Designing a nanobody against ribosome-binding factor A

The target, ribosome-binding factor A from Bacteroidota: MESRRQQKVASLLKDSMATYFMKKHGDFLGNRVLVSILSVSVTPDMGFARFYVSFLPDKEKQAMVDALNANVRKIRADIAKDLRHALRVIPVIEFYLDDSIAHASHMEELFKKLREEGEL

The starting nanobody, numbered sequentially along its chain: DVQLVESGGGLVQAGGSLGLSCAASGTISNPLMVGWYRQAPGKQREMVATSISGRPPIYADSAKGRFTISRDNAKNTVYLQMNSLKPEDTAVYYCNYLTLYSPVVLLDYWGQGTQVTVSS

The structures and binding effects described here, however plausible, are computed and not measured.

Would the substitution Asp108→Trp, in the binder's CDR3, be worth keeping? Result: yes, predicted binding improves greatly, and this mutant becomes the running best. Like aspartate, tryptophan hydrogen-bonds to target Lys14, Ser36 and Ile37 and touches Leu38, but it also reaches target Ile101 and Met107. Covering this hydrophobic patch with a large ring probably explains the gain.

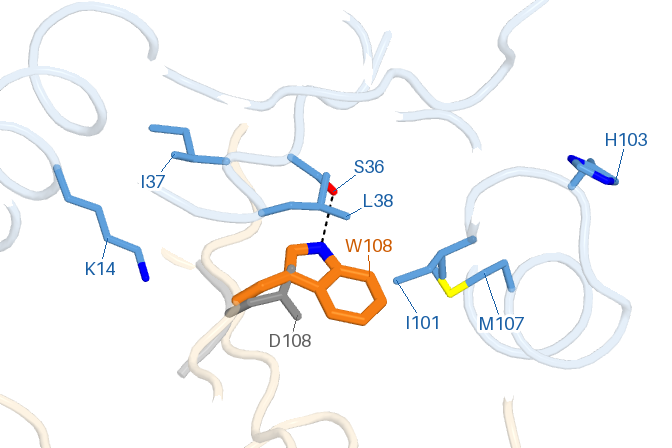
Asp108→Trp near target Ser36, Leu38, Ile101 and Met107, with the old side chain gray, the new one orange and target residues blue. Each close-up shows one of several predicted models, with close polar atoms joined by dashes; only those that persist from model to model count as bonds in the text.

Where does CDR3's Leu106→Pro stand relative to the running best? Result: far behind in the prediction, with no reliable placement on the target. Leucine lies against target Leu34 and Ser36 and pairs its backbone with the strand at Val35 and Ile37. Proline lacks an amide hydrogen, which probably breaks that pairing.

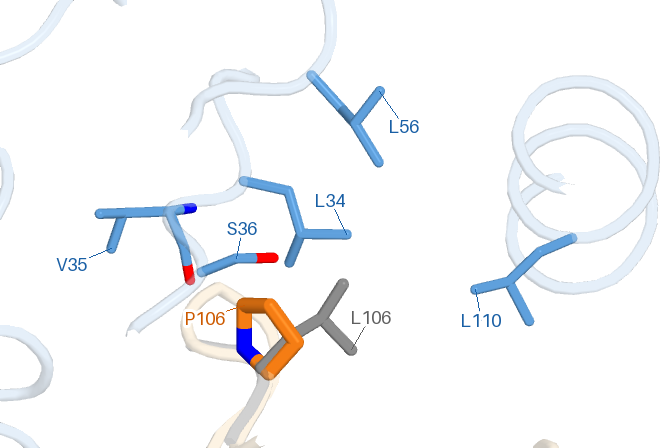
Leu106→Pro overlaid on the earlier pose, near target Leu34, Val35 and Ser36.

Does Tyr109→Trp, in CDR3, improve, impair or maintain binding? Result: it is predicted to impair it. Tyrosine only grazes target Lys14 and Asp15, whereas tryptophan rests on Lys14. Binder Gln112 loses touch with target Met1, but the contacts offer no clear explanation.

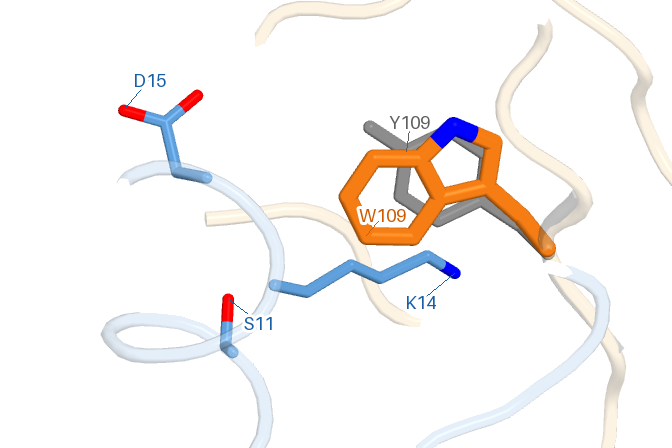
Tyr109→Trp beside target Ser11, Lys14 and Asp15.

How would you summarise the effect of Leu100→Gly, in CDR3? Result: greatly reduced predicted binding. Leucine leans on target Glu119, while glycine makes no lasting contact. Binder Leu32 also leaves target Leu110, and binder Tyr101 loses its hydrogen bond to target Thr19, suggesting that the leucine braces the surrounding loops.

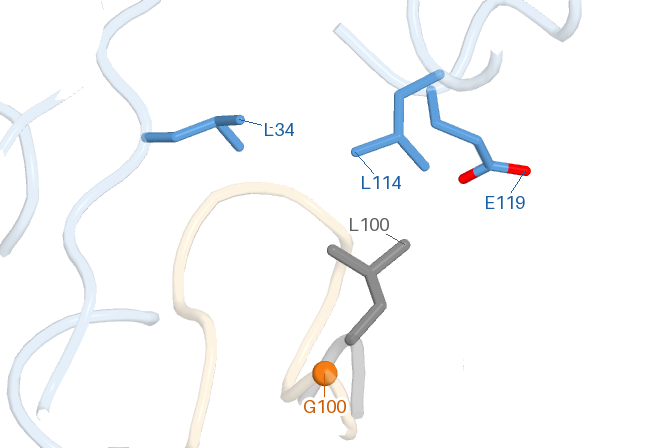
Leu100→Gly near target Leu34, Leu114 and Glu119.

What consequence does Ser102→Arg/Leu106→Phe, both in CDR3, have? Result: modelled binding becomes weaker. Arginine trades serine's contact with target Met22 for a salt bridge to Glu119. Phenylalanine keeps the strand pairing and reaches target Met107, Leu110, Phe111 and Leu114. Yet binder Ser53, Leu100 and Tyr101 lose interactions, so the added bulk may displace neighbours; neither substitution can be singled out.

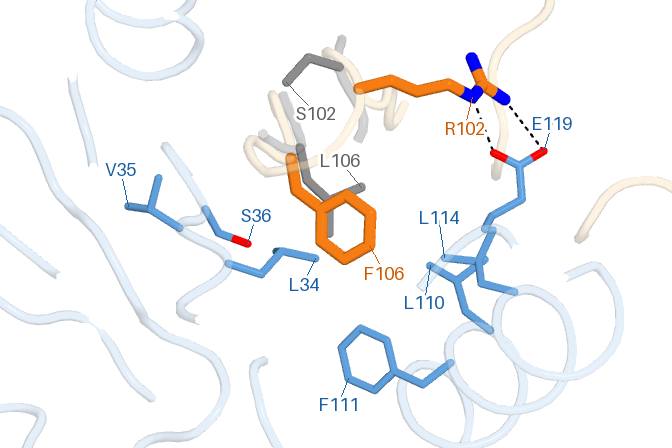
Ser102→Arg/Leu106→Phe near target Leu34, Phe111, Leu114 and Glu119.

Is the binder improved by Ile52→Arg/Arg55→Tyr, in CDR2? Result: it appears so; predicted binding improves, and the pair joins the running best. Arg52 keeps isoleucine's contact with target Leu110, gives up Glu109 and Lys113, and forms a salt bridge with Glu117. Tyr55 gives up salt bridges to target Glu109 and Glu116, stays against Lys113 and hydrogen-bonds to Glu117. Engaging Glu117 and removing a positive charge near target Lys112 may both help, though the substitutions share the credit.

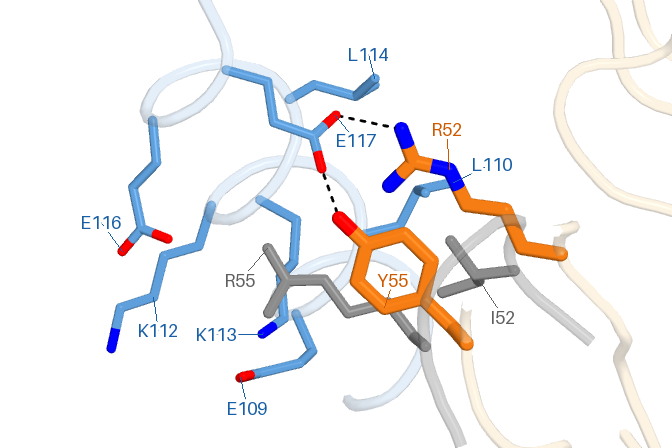
Ile52→Arg/Arg55→Tyr near target Leu110, Lys112, Lys113 and Glu117.

Would Tyr101→Arg, in CDR3, be worth adopting? Result: not especially; predicted binding hardly changes, and tyrosine stays. Arginine keeps the hydrogen bond to target Thr19 and exchanges close contact with Ala18 and Thr19 for Met22 and a salt bridge to Asp15. Binder Trp108 meanwhile loses target Ser36, so gains and losses may cancel.

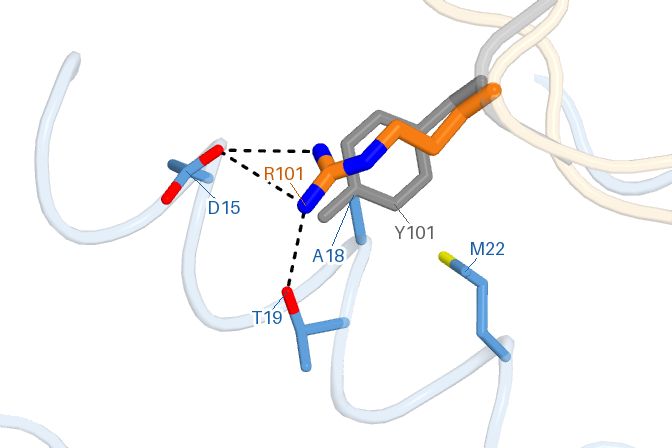
Tyr101→Arg beside target Asp15, Ala18, Thr19 and Met22.

Where does Leu32→Ile/Leu107→Pro, spanning CDR1 and CDR3, stand against the running best? Result: far behind, by prediction. Isoleucine only brushes target Leu110 and Leu114, where leucine sat firmly. Proline keeps target Lys14 and Ala18 but loses Ile37. Either loss of hydrophobic contact could be responsible, as could proline's constraint on the backbone.

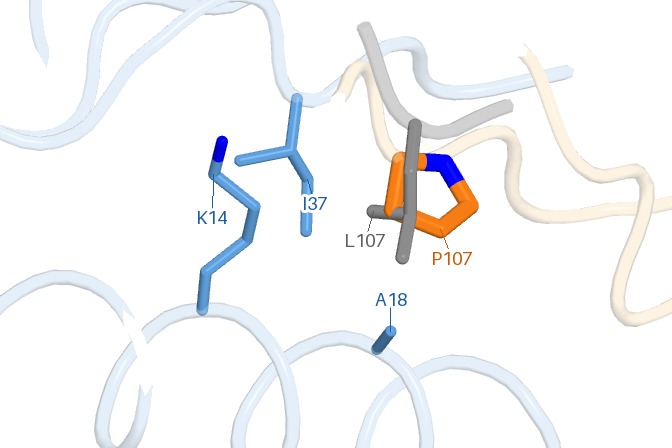
Leu107→Pro near target Lys14, Ala18 and Ile37.

Should we expect Val104→Gly, in CDR3, to improve, impair or maintain binding? Result: predicted binding improves, and glycine enters the running best. Valine's contact with target His25 goes, but the backbone keeps its hydrogen bond to target Val35 and adds another to Glu119. Binder Leu100 and Pro103 also settle against that glutamate. Glycine's small size and flexibility probably permit a closer fit.

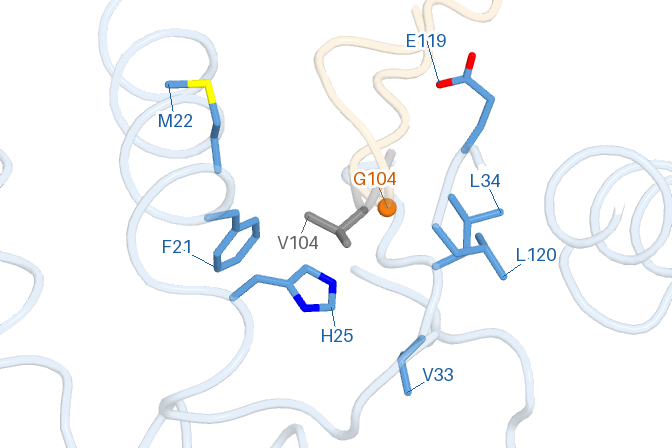
Val104→Gly near target His25, Val33 and Glu119.

How would you sum up Arg52→Phe/Leu107→Gly, in CDR2 and CDR3? Result: sharply reduced predicted binding, with no dependable model of the complex. Phenylalanine cannot reproduce arginine's salt bridge to target Glu117, and glycine has no side chain to replace leucine against target Lys14, Ala18 and Ile37. Either might be decisive.

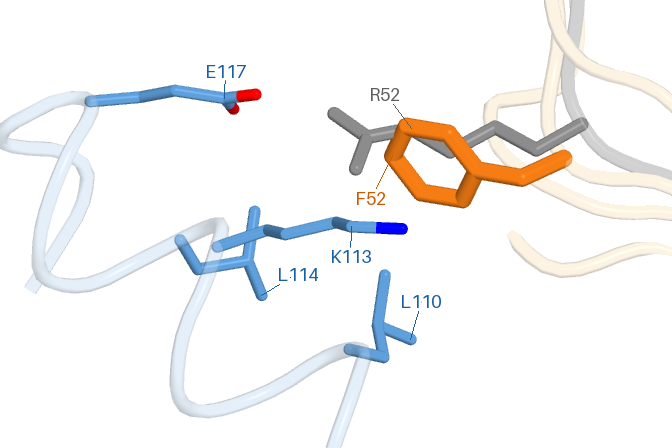
Arg52→Phe overlaid on the earlier pose, near target Leu110 and Glu117.

What consequence does Leu107→Phe have on its own? Result: modelled binding becomes much weaker. The ring keeps target Lys14 and Ala18 but touches Asp15 instead of Ile37, and binder Pro103 and Val105 lose contacts. Together with the proline and glycine mutants, this suggests that leucine's shape suits the space between the target's helix and strand.

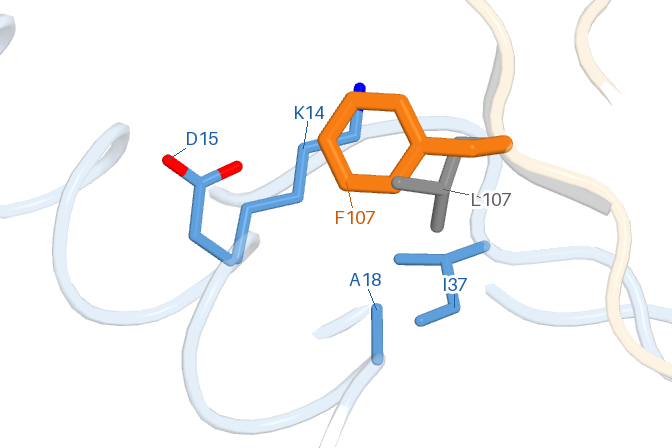
Leu107→Phe among target Lys14, Asp15, Ala18 and Ile37.

Is the binder improved by Tyr101→Val/Gly104→Asp, in CDR3? Result: it appears not; predicted binding worsens. Valine retains only target Met22, losing Ala18 and the hydrogen bond to Thr19. Aspartate touches target His25 but forfeits the backbone bond to Glu119, resembling the earlier Val104. Both losses plausibly contribute.

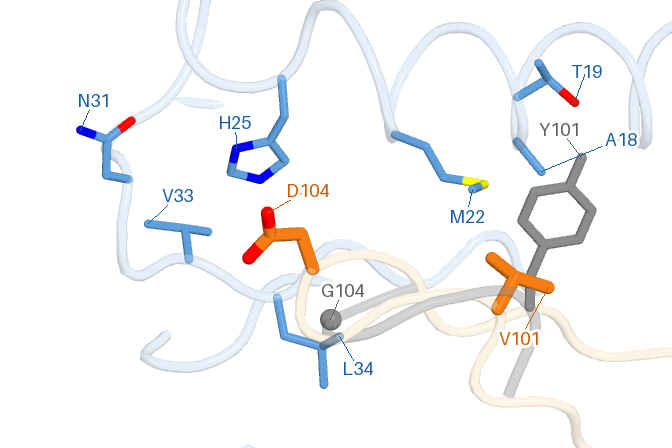
Tyr101→Val/Gly104→Asp near target Ala18, Thr19, Met22 and His25.

Would Leu106→Tyr be worth keeping? Result: no, predicted binding declines steeply. Tyrosine preserves the strand pairing and adds target Phe111 and Leu120, but binder Ile58, Leu98 and Leu100 lose contacts. As with phenylalanine, a ring here may reach further at its neighbours' expense.

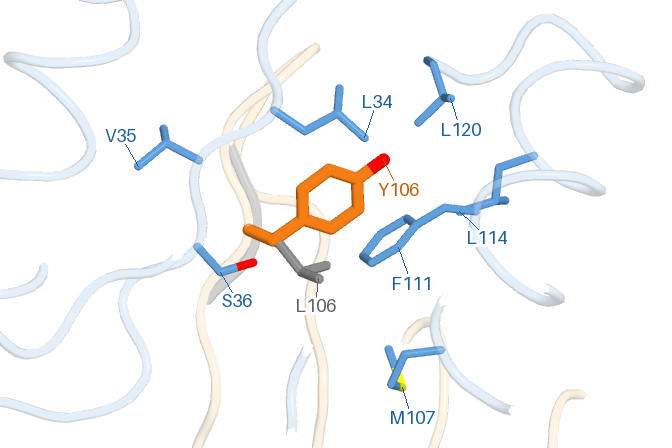
Leu106→Tyr near target Leu34, Ser36, Phe111 and Leu120.

Where does Tyr109→Trp stand when made in the present running best? Result: about level in the prediction, so it is not adopted. Both rings rest on target Lys14, and binder Trp108 loses some contact with target Ser36. The larger ring shows no advantage in either background.

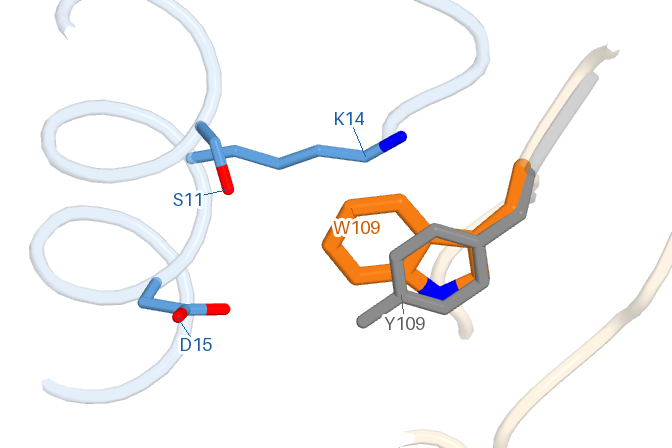
Tyr109→Trp near target Ser11, Lys14 and Asp15.

Does Trp108→Asp improve, impair or maintain binding? Result: it is predicted to impair it severely. Aspartate keeps the hydrogen bonds and adds one to target His103, but abandons target Ile101 and Met107. This reversal supports the inference that hydrophobic coverage matters more here than an extra polar contact.

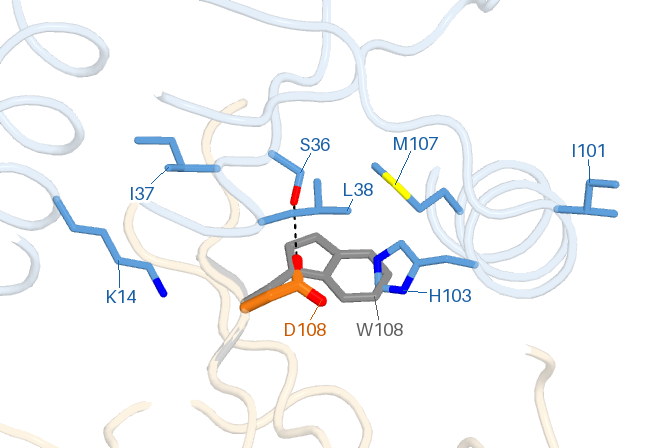
Trp108→Asp near target Leu38, Ile101, His103 and Met107.

How would you summarise Tyr101→Phe/Ser102→Asp, in CDR3? Result: reduced predicted binding. Phenylalanine still covers target Ala18, Thr19 and Met22 but lacks the hydroxyl that bonded to Thr19. Aspartate only skims target Met22, where serine rested, and Glu119, which binder Leu100, Pro103 and Gly104 all release. The missing hydrogen bond, repulsion between the acids, or both could be responsible.

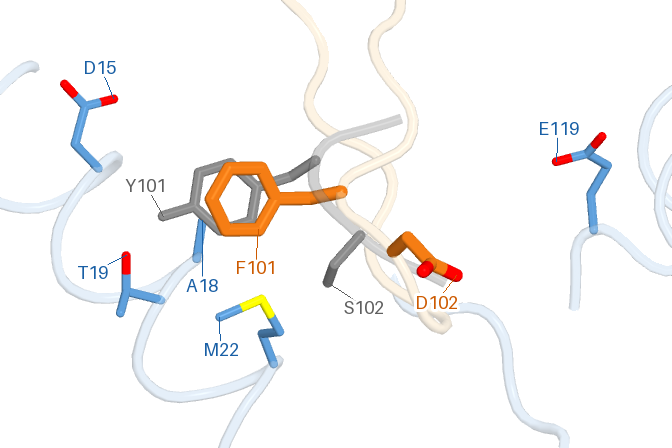
Tyr101→Phe/Ser102→Asp near target Thr19, Met22 and Glu119.

What consequence does CDR2's Tyr55→Leu have? Result: modelled binding becomes weaker. Leucine keeps target Lys113 and adds Glu109 and Leu110, but cannot hydrogen-bond to Glu117. Binder Arg52 also switches its salt bridge from target Glu117 to Glu109, suggesting that tyrosine helps hold CDR2 at the more favourable site.

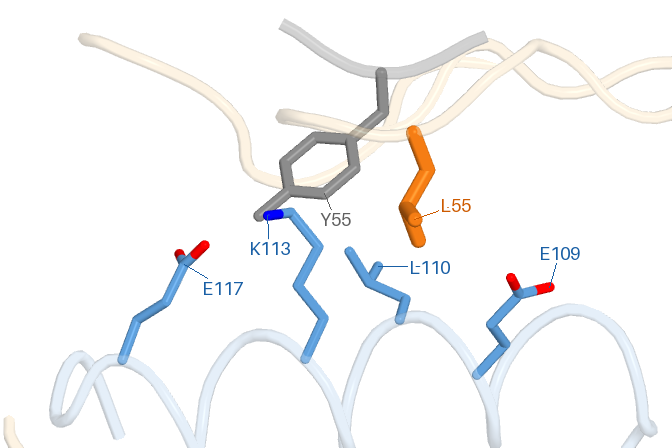
Tyr55→Leu near target Glu109, Leu110, Lys113 and Glu117.

Is the binder improved by Leu106→Met/Tyr109→Gly, in CDR3? Result: it appears not; predicted binding worsens greatly, and no trustworthy pose emerges. A more flexible side chain replaces the leucine against target Leu34 and Ser36, and the ring on target Lys14 is removed. This might loosen CDR3, but without a pose the cause remains open.

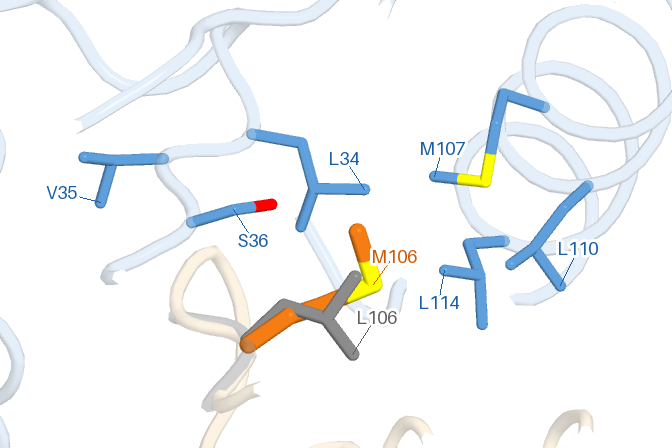
Leu106→Met overlaid on the earlier pose, near target Leu34, Val35 and Ser36.

The best design overall carries Ile52→Arg/Arg55→Tyr/Val104→Gly/Asp108→Trp and is predicted to bind far better than the start, with a confidently modelled interface: DVQLVESGGGLVQAGGSLGLSCAASGTISNPLMVGWYRQAPGKQREMVATSRSGYPPIYADSAKGRFTISRDNAKNTVYLQMNSLKPEDTAVYYCNYLTLYSPGVLLWYWGQGTQVTVSS

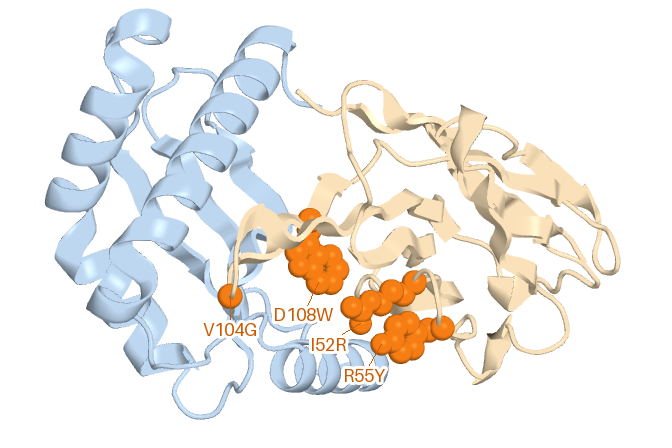
The final complex, with the target pale blue, the binder pale orange and the side chains that differ from the start as orange spheres.

So what does this target want from a binder? The predictions favour a CDR3 whose backbone, at positions 104, 106 and 108, pairs with the target strand at Val35 and Ile37. Along that stretch they favour tryptophan at 108 to cover target Leu38, Ile101 and Met107, leucines at 106 and 107, and glycine at 104 to approach target Glu119. Nearby, they favour keeping leucine at binder position 100 and a hydrogen-bond donor at 101, tyrosine or arginine, that reaches target Thr19. Tyrosine suffices at binder position 109. In CDR2, they favour Arg52 with Tyr55, both engaging target Glu117, while CDR1's Leu32 rests on target Leu110 and Leu114.

The predictions argue against proline in the pairing stretch, aromatic rings at binder positions 106 and 107, glycine at 100, aspartate at 108 and leucine at 55. Charged residues at binder positions 102 and 104 also fare poorly, though they appear only in double mutants. Throughout, a new contact is worth judging alongside what its neighbours lose.